The target is an ATP diphosphatase from Bacteroidota, possibly a single domain of the enzyme. Its binding site is a mostly helical surface where aromatic and aliphatic side chains lie among charged ones.

Target sequence: MGGVPVSLPALVKAMRIQEKARGAGFDWENKAQVWEKVEEELEEFKSEYQLKEEQAINQEKATAEFGDLLFSLINFARFIDINPEEALEKTNLKFIKRFKYLEQEAGKTGKSLAQMTLAEMDVYWEQAKKEF

Starting binder, a three-helix miniprotein of 77 residues: SNMSPLKQFLMRRMMEALFDLVEDMKEAAEKGEISEETAERFGSALQILMEMFARLMSGGTSDEDLEEWLRELMASS

In silico complex, binder last:
């Protein structure tokens, strides 16, 4: 809240200059600046979630930080002219290939994914990671 | 928390995928250039993460709804 401009017109002008810089064709330096925000959100999320334990220290805060990180990635994508809502090609995503493997393995035992234990799903997922 | 095994599994996979995507996009950002194929892959990954996050965080999504969504996702690939 500190550092308030001396007048409202000056504040509006500063905001317009900032908006113009974002609206024009984007160079590498501007992409790097937007990416710095992604890096900040990643570190905040890591502070709330211990990846090696796969546990959140504070679930509510970890969920909020995950959302912030995701939004920063969406902002970066849109800044470089990627629209996630319009993306159609999913065939080569490791995530989808691994889920297909998991579903196939569950089907061999007659189980749906909802009928599997977390440990069973984790085993098949680790197997899928070796292939995909 | 009181999440089902499926929701716990999907949460873990969502976290893992997000970190993987950050690393992939970081590499692209360091190179200063991104191909159309790579950009499309990032967009697709973000779309999946957005959809998964919304479903896991809504509080009203059943395991049956999640399985239906996963089937649709795999069928579109």
């Amino acid at each position: 809240m500190g550092g308030v401009p001396v007048s409202l017109p000056a504040l509006v002008k500063a905001m317009r200059i900032q908006e113009k810089a974002r609206g024009a064709g984007f160079d590498w330096e501007n992409k790097a600046q937007v990416w710095e925000k992604v890096e900040e959100e990643l570190e905040e999320f890591k502070s709330e979630y211990q990846l090696k334990e796969e546990q959140a220290i504070n679930q509510e805060k970890a969920t909020a930080e995950f959302g912030d990180l995701l939004f920063s990635l969406i902002n970066f994508a849109r800044f470089i002219d990627i629209n996630p809502e319009e993306a159609l090609e999913k065939t080569n995503l490791k995530f989808i290939k691994r889920f297909k493997y998991l579903e196939q393995e569950a089907g061999k035992t007659g189980k749906s994914l909802a009928q599997m234990t977390l440990a069973e799903m984790d085993v098949y997922w680790e197997q899928a990671k070796k292939e995909f | 928390s009181n999440m089902s095994p499926l929701k716990q599994f999907l949460m873990r996979r969502m976290m893992e995928a997000l970190f993987d995507l950050v690393e992939d996009m970081k590499e692209a950002a360091e190179k200063g250039e991104i191909s159309e194929e790579t950009a499309e892959r990032f967009g697709s990954a973000l779309q999946i993460l957005m959809e998964m996050f919304a479903r896991l965080m809504s509080g009203g999504t059943s395991d049956e709804d999640l399985e239906e969504w996963l089937r649709e996702l795999m069928a579109s690939s």

All structures and binding effects here come from computation, not measurement. Each trial alters the parent, meaning the best design so far. Changed positions belong to the binder, and the residues they contact belong to the target.

What are M to R at position 15, E to K at 16 and L to M at 21 likely to do to binding? Likely diminish it. R15 keeps the contacts with F45, Y49 and F66, but puts a charge among those rings. K16 loses the hydrogen bond to W125 and salt bridge to K129, plausibly through charge reversal.

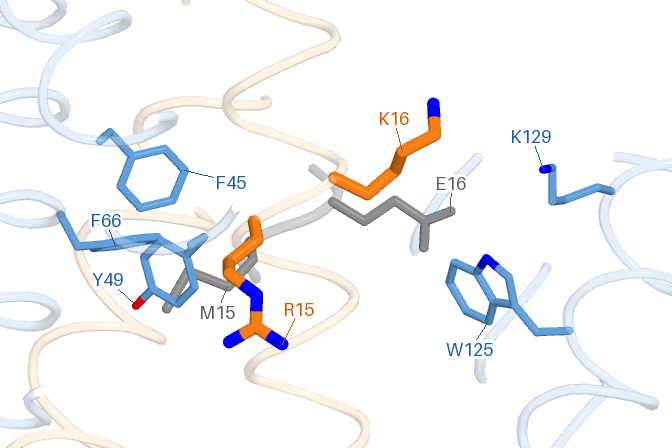
M to R at 15 and E to K at 16 beside F45, Y49, F66, W125 and K129, with old side chains gray, new ones orange and target residues blue. Each close-up shows one of several predicted models, with close polar atoms joined by dashes; the description keeps to bonds found in a majority of the models.

Do F to L at position 9, R to E at 12, F to Y at 19 and E to A at 40 compromise predicted binding? Yes, they do. The smaller L9 keeps L118 and M121 but loses F99, L102 and W125. E12 trades salt bridges to E54 and D122 for likely repulsion from D122. Y19 loses F45, and the binder shifts.

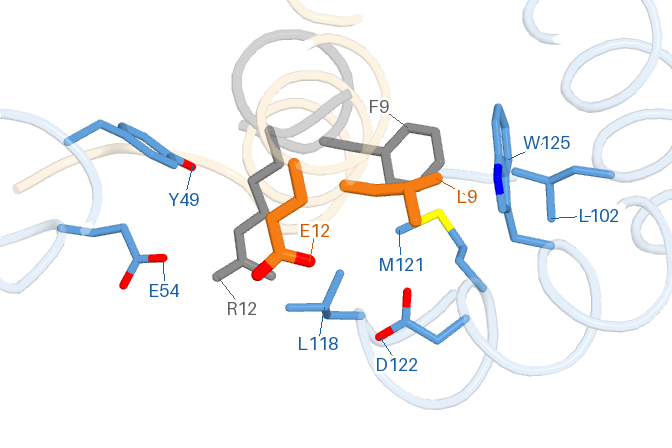
F to L at 9 and R to E at 12, with E54, L118, M121, D122 and W125.

What happens to predicted affinity with L to W at position 18, L to F at 49 and S to D at 77? It falls. W18 adds the target's L70 to its neighbors, F49 stays marginal, and D77 gains a salt bridge to K100 while losing I96. Binder contacts with L51, W35 and F95 disappear, so the bulkier rings may disturb the fit.

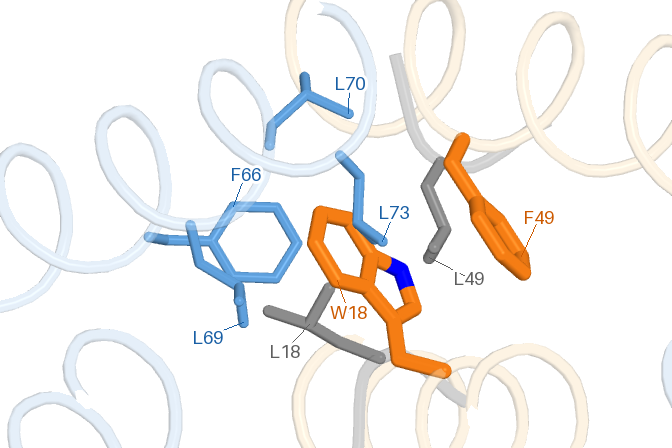
L to W at 18 and L to F at 49, with the target's F66, L69, L70 and L73.

Would a variant with L to V at position 18, A to E at 29, G to N at 43 and S to G at 77 bind less well? Yes, in the prediction. V18 no longer reaches the target's L73, E29 leaves W35 for K31, and G77 only grazes I96. N43's new backbone hydrogen bond to N83 apparently cannot offset the lost packing.

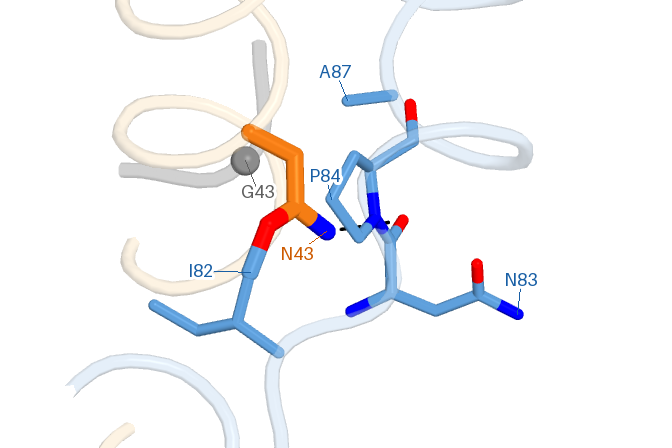
G to N at 43, with I82, N83, P84 and A87.

What are L to W at position 6, R to Y at 12 and S to Y at 77 likely to do to binding? Likely little. W6 moves from A114 to L113 and M121. Y12 exchanges its salt bridges for contacts with Q55 and I57, and Y77 adds K90 and T91. New packing may balance the lost charge pairs.

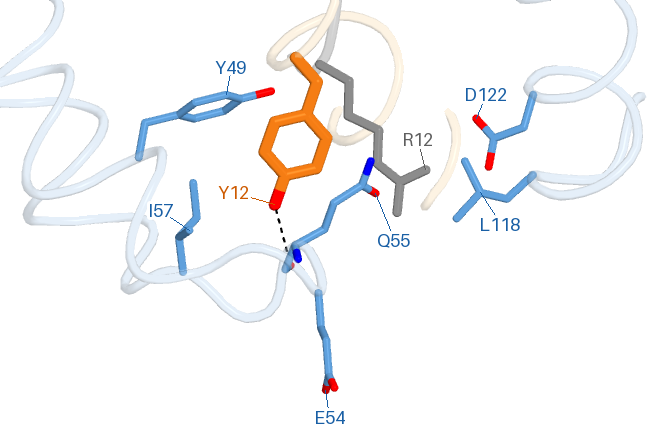
R to Y at 12, with E54, Q55, I57 and D122.

Do K to Y at position 26, I to Y at 34 and L to D at 73 compromise predicted binding? Yes, severely, and no reliable bound arrangement emerges. The old side chains rested on W35, I80, and K90 with I96, respectively. A carboxylate beside hydrophobic I96 is a plausible cause, though the changes cannot be separated.

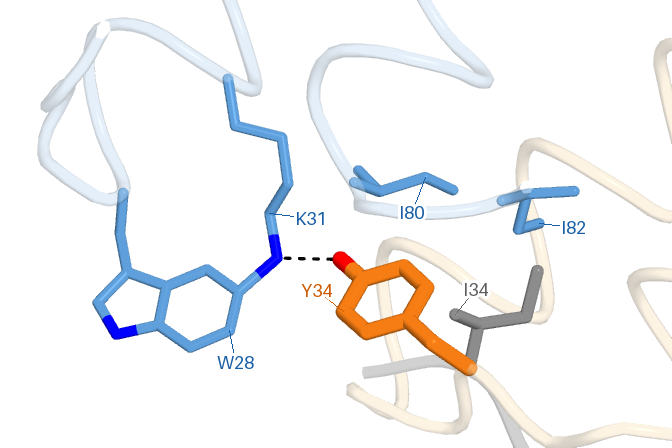
I to Y at 34, with W28, K31, I80 and I82.

What happens to predicted affinity with E to D at position 16, D to Y at 20, S to N at 44 and M to A at 74? It falls sharply, and the binder shifts. The shorter D16 misses W125 and K129, N44 loses the hydrogen bond to E89's backbone, and A74 gives up F99 and E103. Y20 finds no lasting partner.

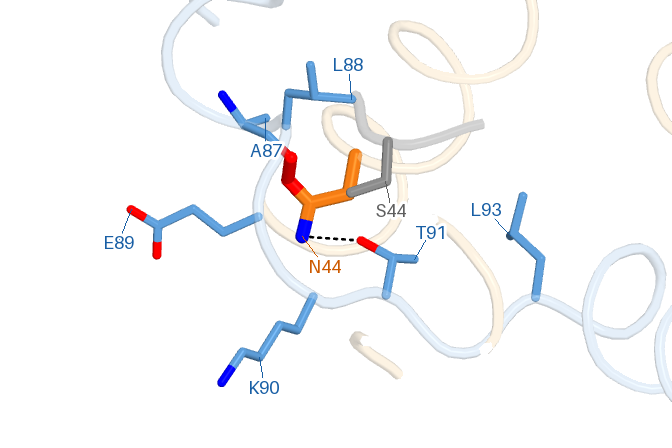
S to N at 44, with A87, L88, E89 and K90.

Would a variant with L to I at position 6, A to S at 29 and E to W at 67 bind less well? No, it is predicted to bind about as well. I6 loses A114, and S29 moves from W35 to F76. W67 replaces hydrogen bonds to S112, L113 and A114 with packing on the latter two, suggesting an adaptable edge.

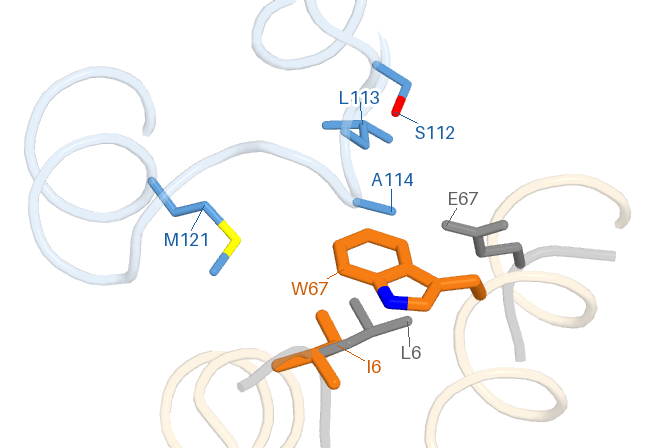
E to W at 67 and L to I at 6, with S112, L113, A114 and M121.

What are F to V at position 9, R to F at 13, M to K at 25 and A to E at 45 likely to do to binding? Likely diminish it greatly, with no trustworthy complex predicted. The changes remove the ring against F99 and W125, take away R13's charge beside D122, and introduce charges near W35, F76 and L93. Any could contribute.

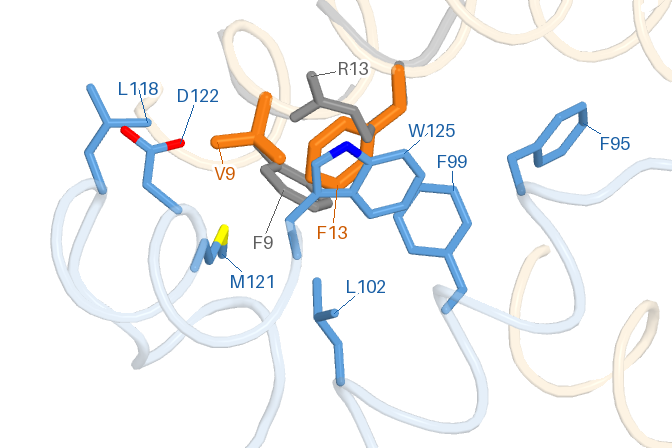
R to F at 13 and F to V at 9, with F95, F99, D122 and W125.

Do R to E at position 12, S to H at 44 and L to I at 70 compromise predicted binding? Yes, badly. E12 again sets acid against D122, while H44 touches T91 instead of E89 and K90. I70 retains F99, so the first two changes are the likelier causes.

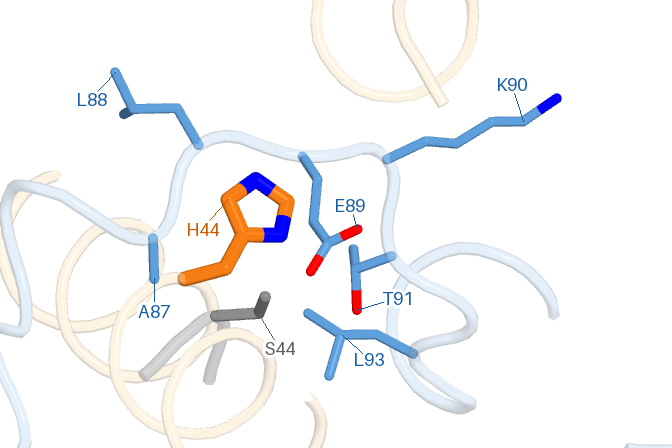
S to H at 44, with E89, K90, T91 and L93.

What happens to predicted affinity with M to F at position 15, A to L at 29 and Q to R at 47? It rises, and this becomes the parent. F15 meets the same F45, Y49 and F66, now ring against ring. L29 spans W35 and F76, and R47 keeps P84 while adding a hydrogen bond to E85's backbone. Each could help.

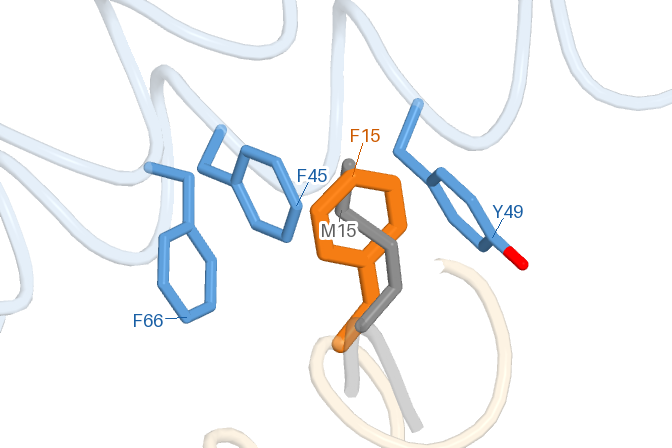
M to F at 15, with F45, Y49 and F66.

Would a variant with K to R at position 26, S to A at 44, I to L at 48 and F to Y at 53 bind less well? No, it is predicted to bind better, and all four changes carry forward. R26 turns glancing contacts into packing on W35 and a salt bridge to E39. A44 and L48 settle against L93, perhaps suiting its hydrophobic surface. Y53 loses T63 but keeps F66, G67 and the target's L70.

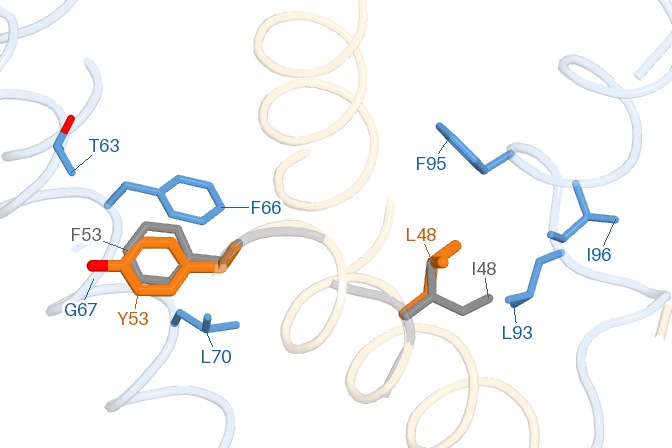
F to Y at 53 and I to L at 48, with F66, G67, L93 and F95.

What are F to P at position 9, F to Y at 15, R to Y at 26 and L to I at 49 likely to do to binding? Likely diminish it. P9 loses F99, L102 and W125, and proline may also strain the helix. Y26 cannot form the salt bridge to E39. Y15 keeps its neighbors, and I49 gains F66.

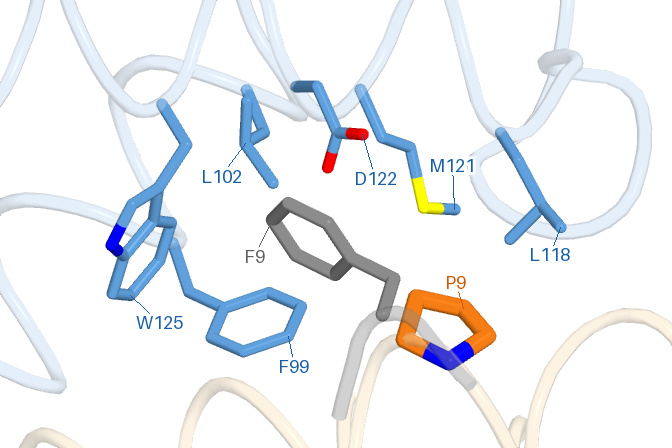
F to P at 9, with F99, L102, L118, M121 and W125.

Do A to R at position 39, A to G at 45 and R to I at 55 compromise predicted binding? No, they improve it, giving a new parent. R39 keeps I82 and reaches the backbones of I80 and D81 with hydrogen bonds. That is the clearest gain, though unproven as the cause, since G45 only brushes L93 and I55 has no steady partner.

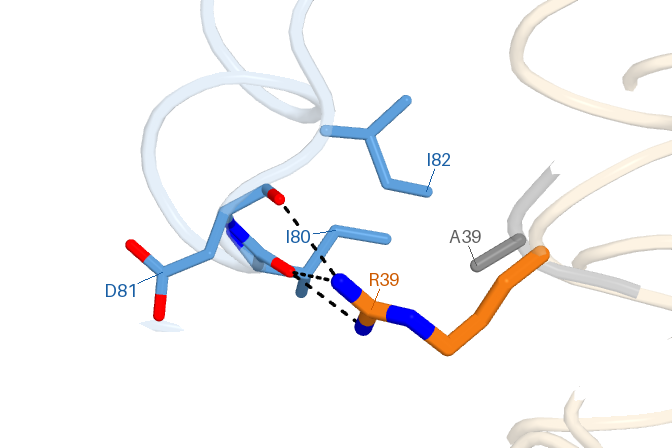
A to R at 39, with I80, D81 and I82.

What happens to predicted affinity with F to Y at position 9, F to M at 15, F to V at 19 and A to F at 44? It falls. Y9 hydrogen-bonds to M121's backbone but leaves F99, L102 and W125, perhaps because its hydroxyl suits that pocket poorly. V19 loses F45 and L51, while M15 keeps its neighbors. F44's broader packing does not rescue the set.

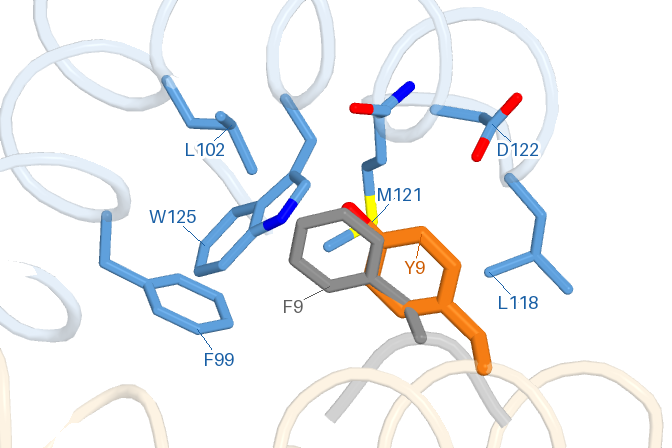
F to Y at 9, with F99, L102, M121, D122 and W125.

Would a variant with F to H at position 19, R to Y at 26, I to L at 34 and R to Q at 39 bind less well? Yes, far less well in the prediction. The more polar H19 abandons L42, F45 and L51 for K46. Y26 loses E39 and Q39 loses the backbone hydrogen bonds, while L34 retains I80.

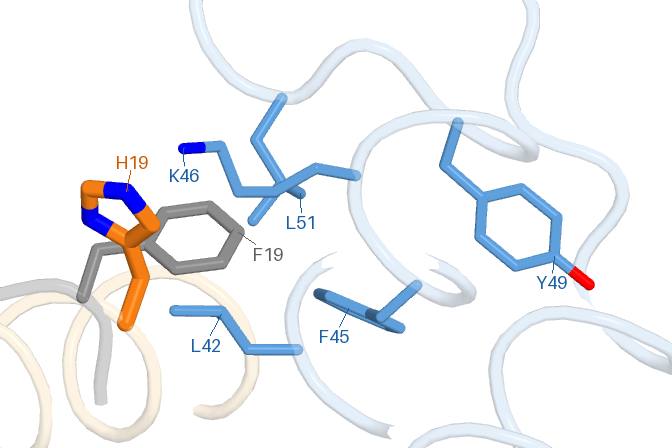
F to H at 19, with L42, F45, K46 and L51.

What are K to R at position 31, R to A at 39, R to Q at 47 and S to T at 62 likely to do to binding? Likely diminish it. A39 and Q47 still pack on I82 and P84 but lose the backbone hydrogen bonds to I80, D81 and E85, which may explain the drop. Positions 31 and 62 stay clear of the target.

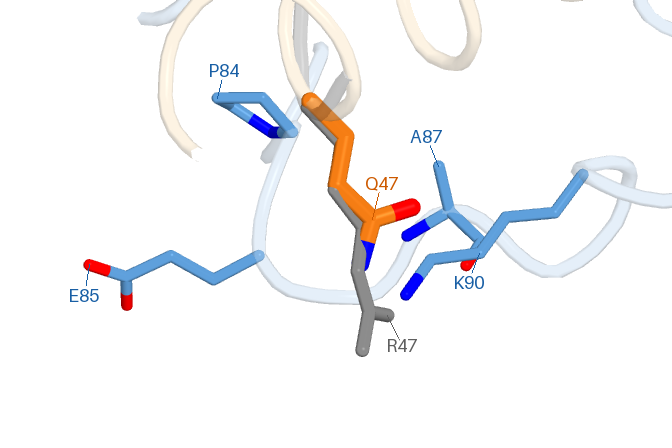
R to Q at 47, with P84, E85 and K90.

Do R to K at position 26, L to A at 29, R to A at 39 and G to M at 45 compromise predicted binding? No, they roughly match the parent, which stays. K26 preserves the salt bridge to E39. A29 loses W35 and A39 its hydrogen bonds, but M45 gains packing on L93 and F95, possibly compensating.

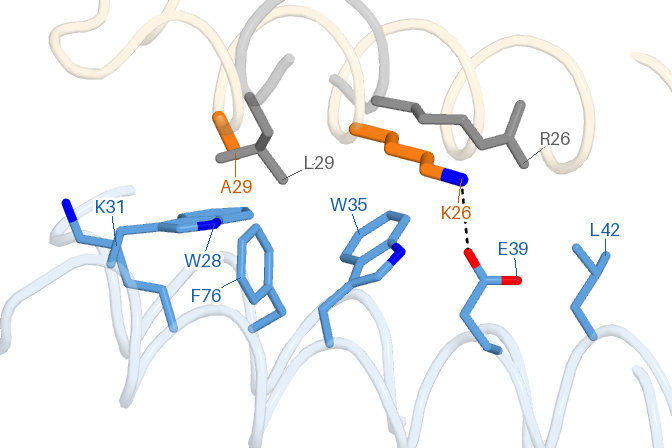
R to K at 26 and L to A at 29, with W35, E39 and F76.

What happens to predicted affinity with F to Q at position 42, A to G at 44 and E to Y at 67? It falls. Q42 gives up the ring's packing on the target's L73, F76, A77 and I82, and G44 loses L93. Y67 still contacts L113 and A114, so lost hydrophobic packing in the second helix seems the likelier cause.

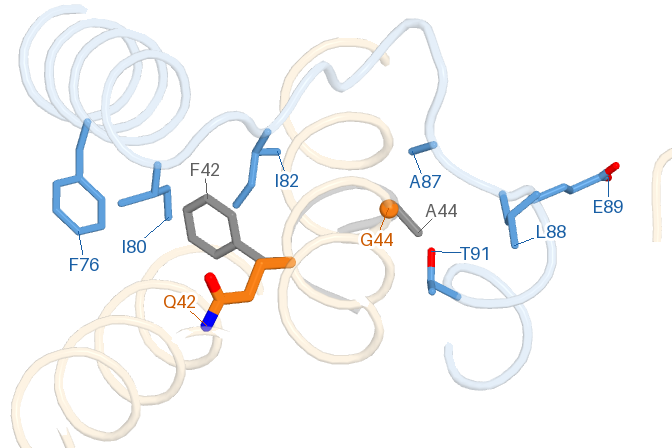
F to Q at 42 and A to G at 44, with F76, I80, I82 and A87.

The best design combines the three accepted sets of changes and is predicted to bind far better than the start: SNMSPLKQFLMRRMFEALFDLVEDMREALEKGEISEETRERFGAGLRLLMEMYAILMSGGTSDEDLEEWLRELMASS

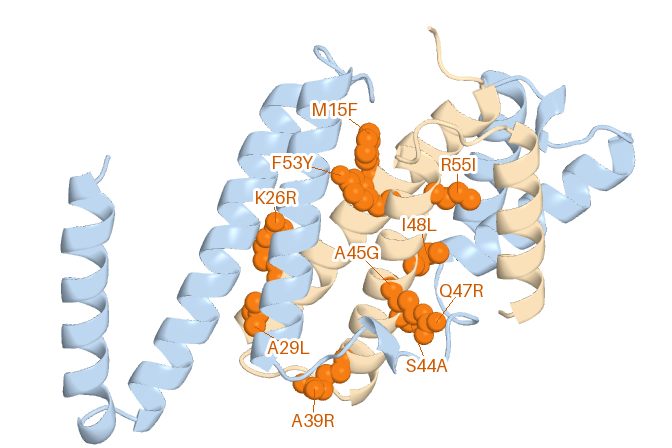
The final complex, with the target pale blue, the binder pale orange and side chains that differ from the start as orange spheres.

The predictions favor a broad hydrophobic face, although changes always came in groups, so individual roles are inferred. The binder's F9 fills the pocket of F99, L102, L118, M121 and W125, and every replacement came in a design predicted to bind less well. Phenylalanine also suits binder position 15 against Y49 and F66, 19 against L42 and F45, and 42 against F76 and I82. Aliphatic side chains at binder positions 18, 25, 29, 48, 73 and 74 extend that face.

Around it, the predictions favor arginine at binder positions 12 and 13 near D122, glutamate at 16 for W125 and K129, and a positive charge at 26 for E39. Arginines at 39 and 47 reach the target's backbone, and alanine suits 44. Binder positions 6 and 67 appear more forgiving. The changes to avoid are an acid at 12, a shorter or positive side chain at 16, charges in the hydrophobic face, and smaller or more polar replacements for the rings at 9, 19 and 42.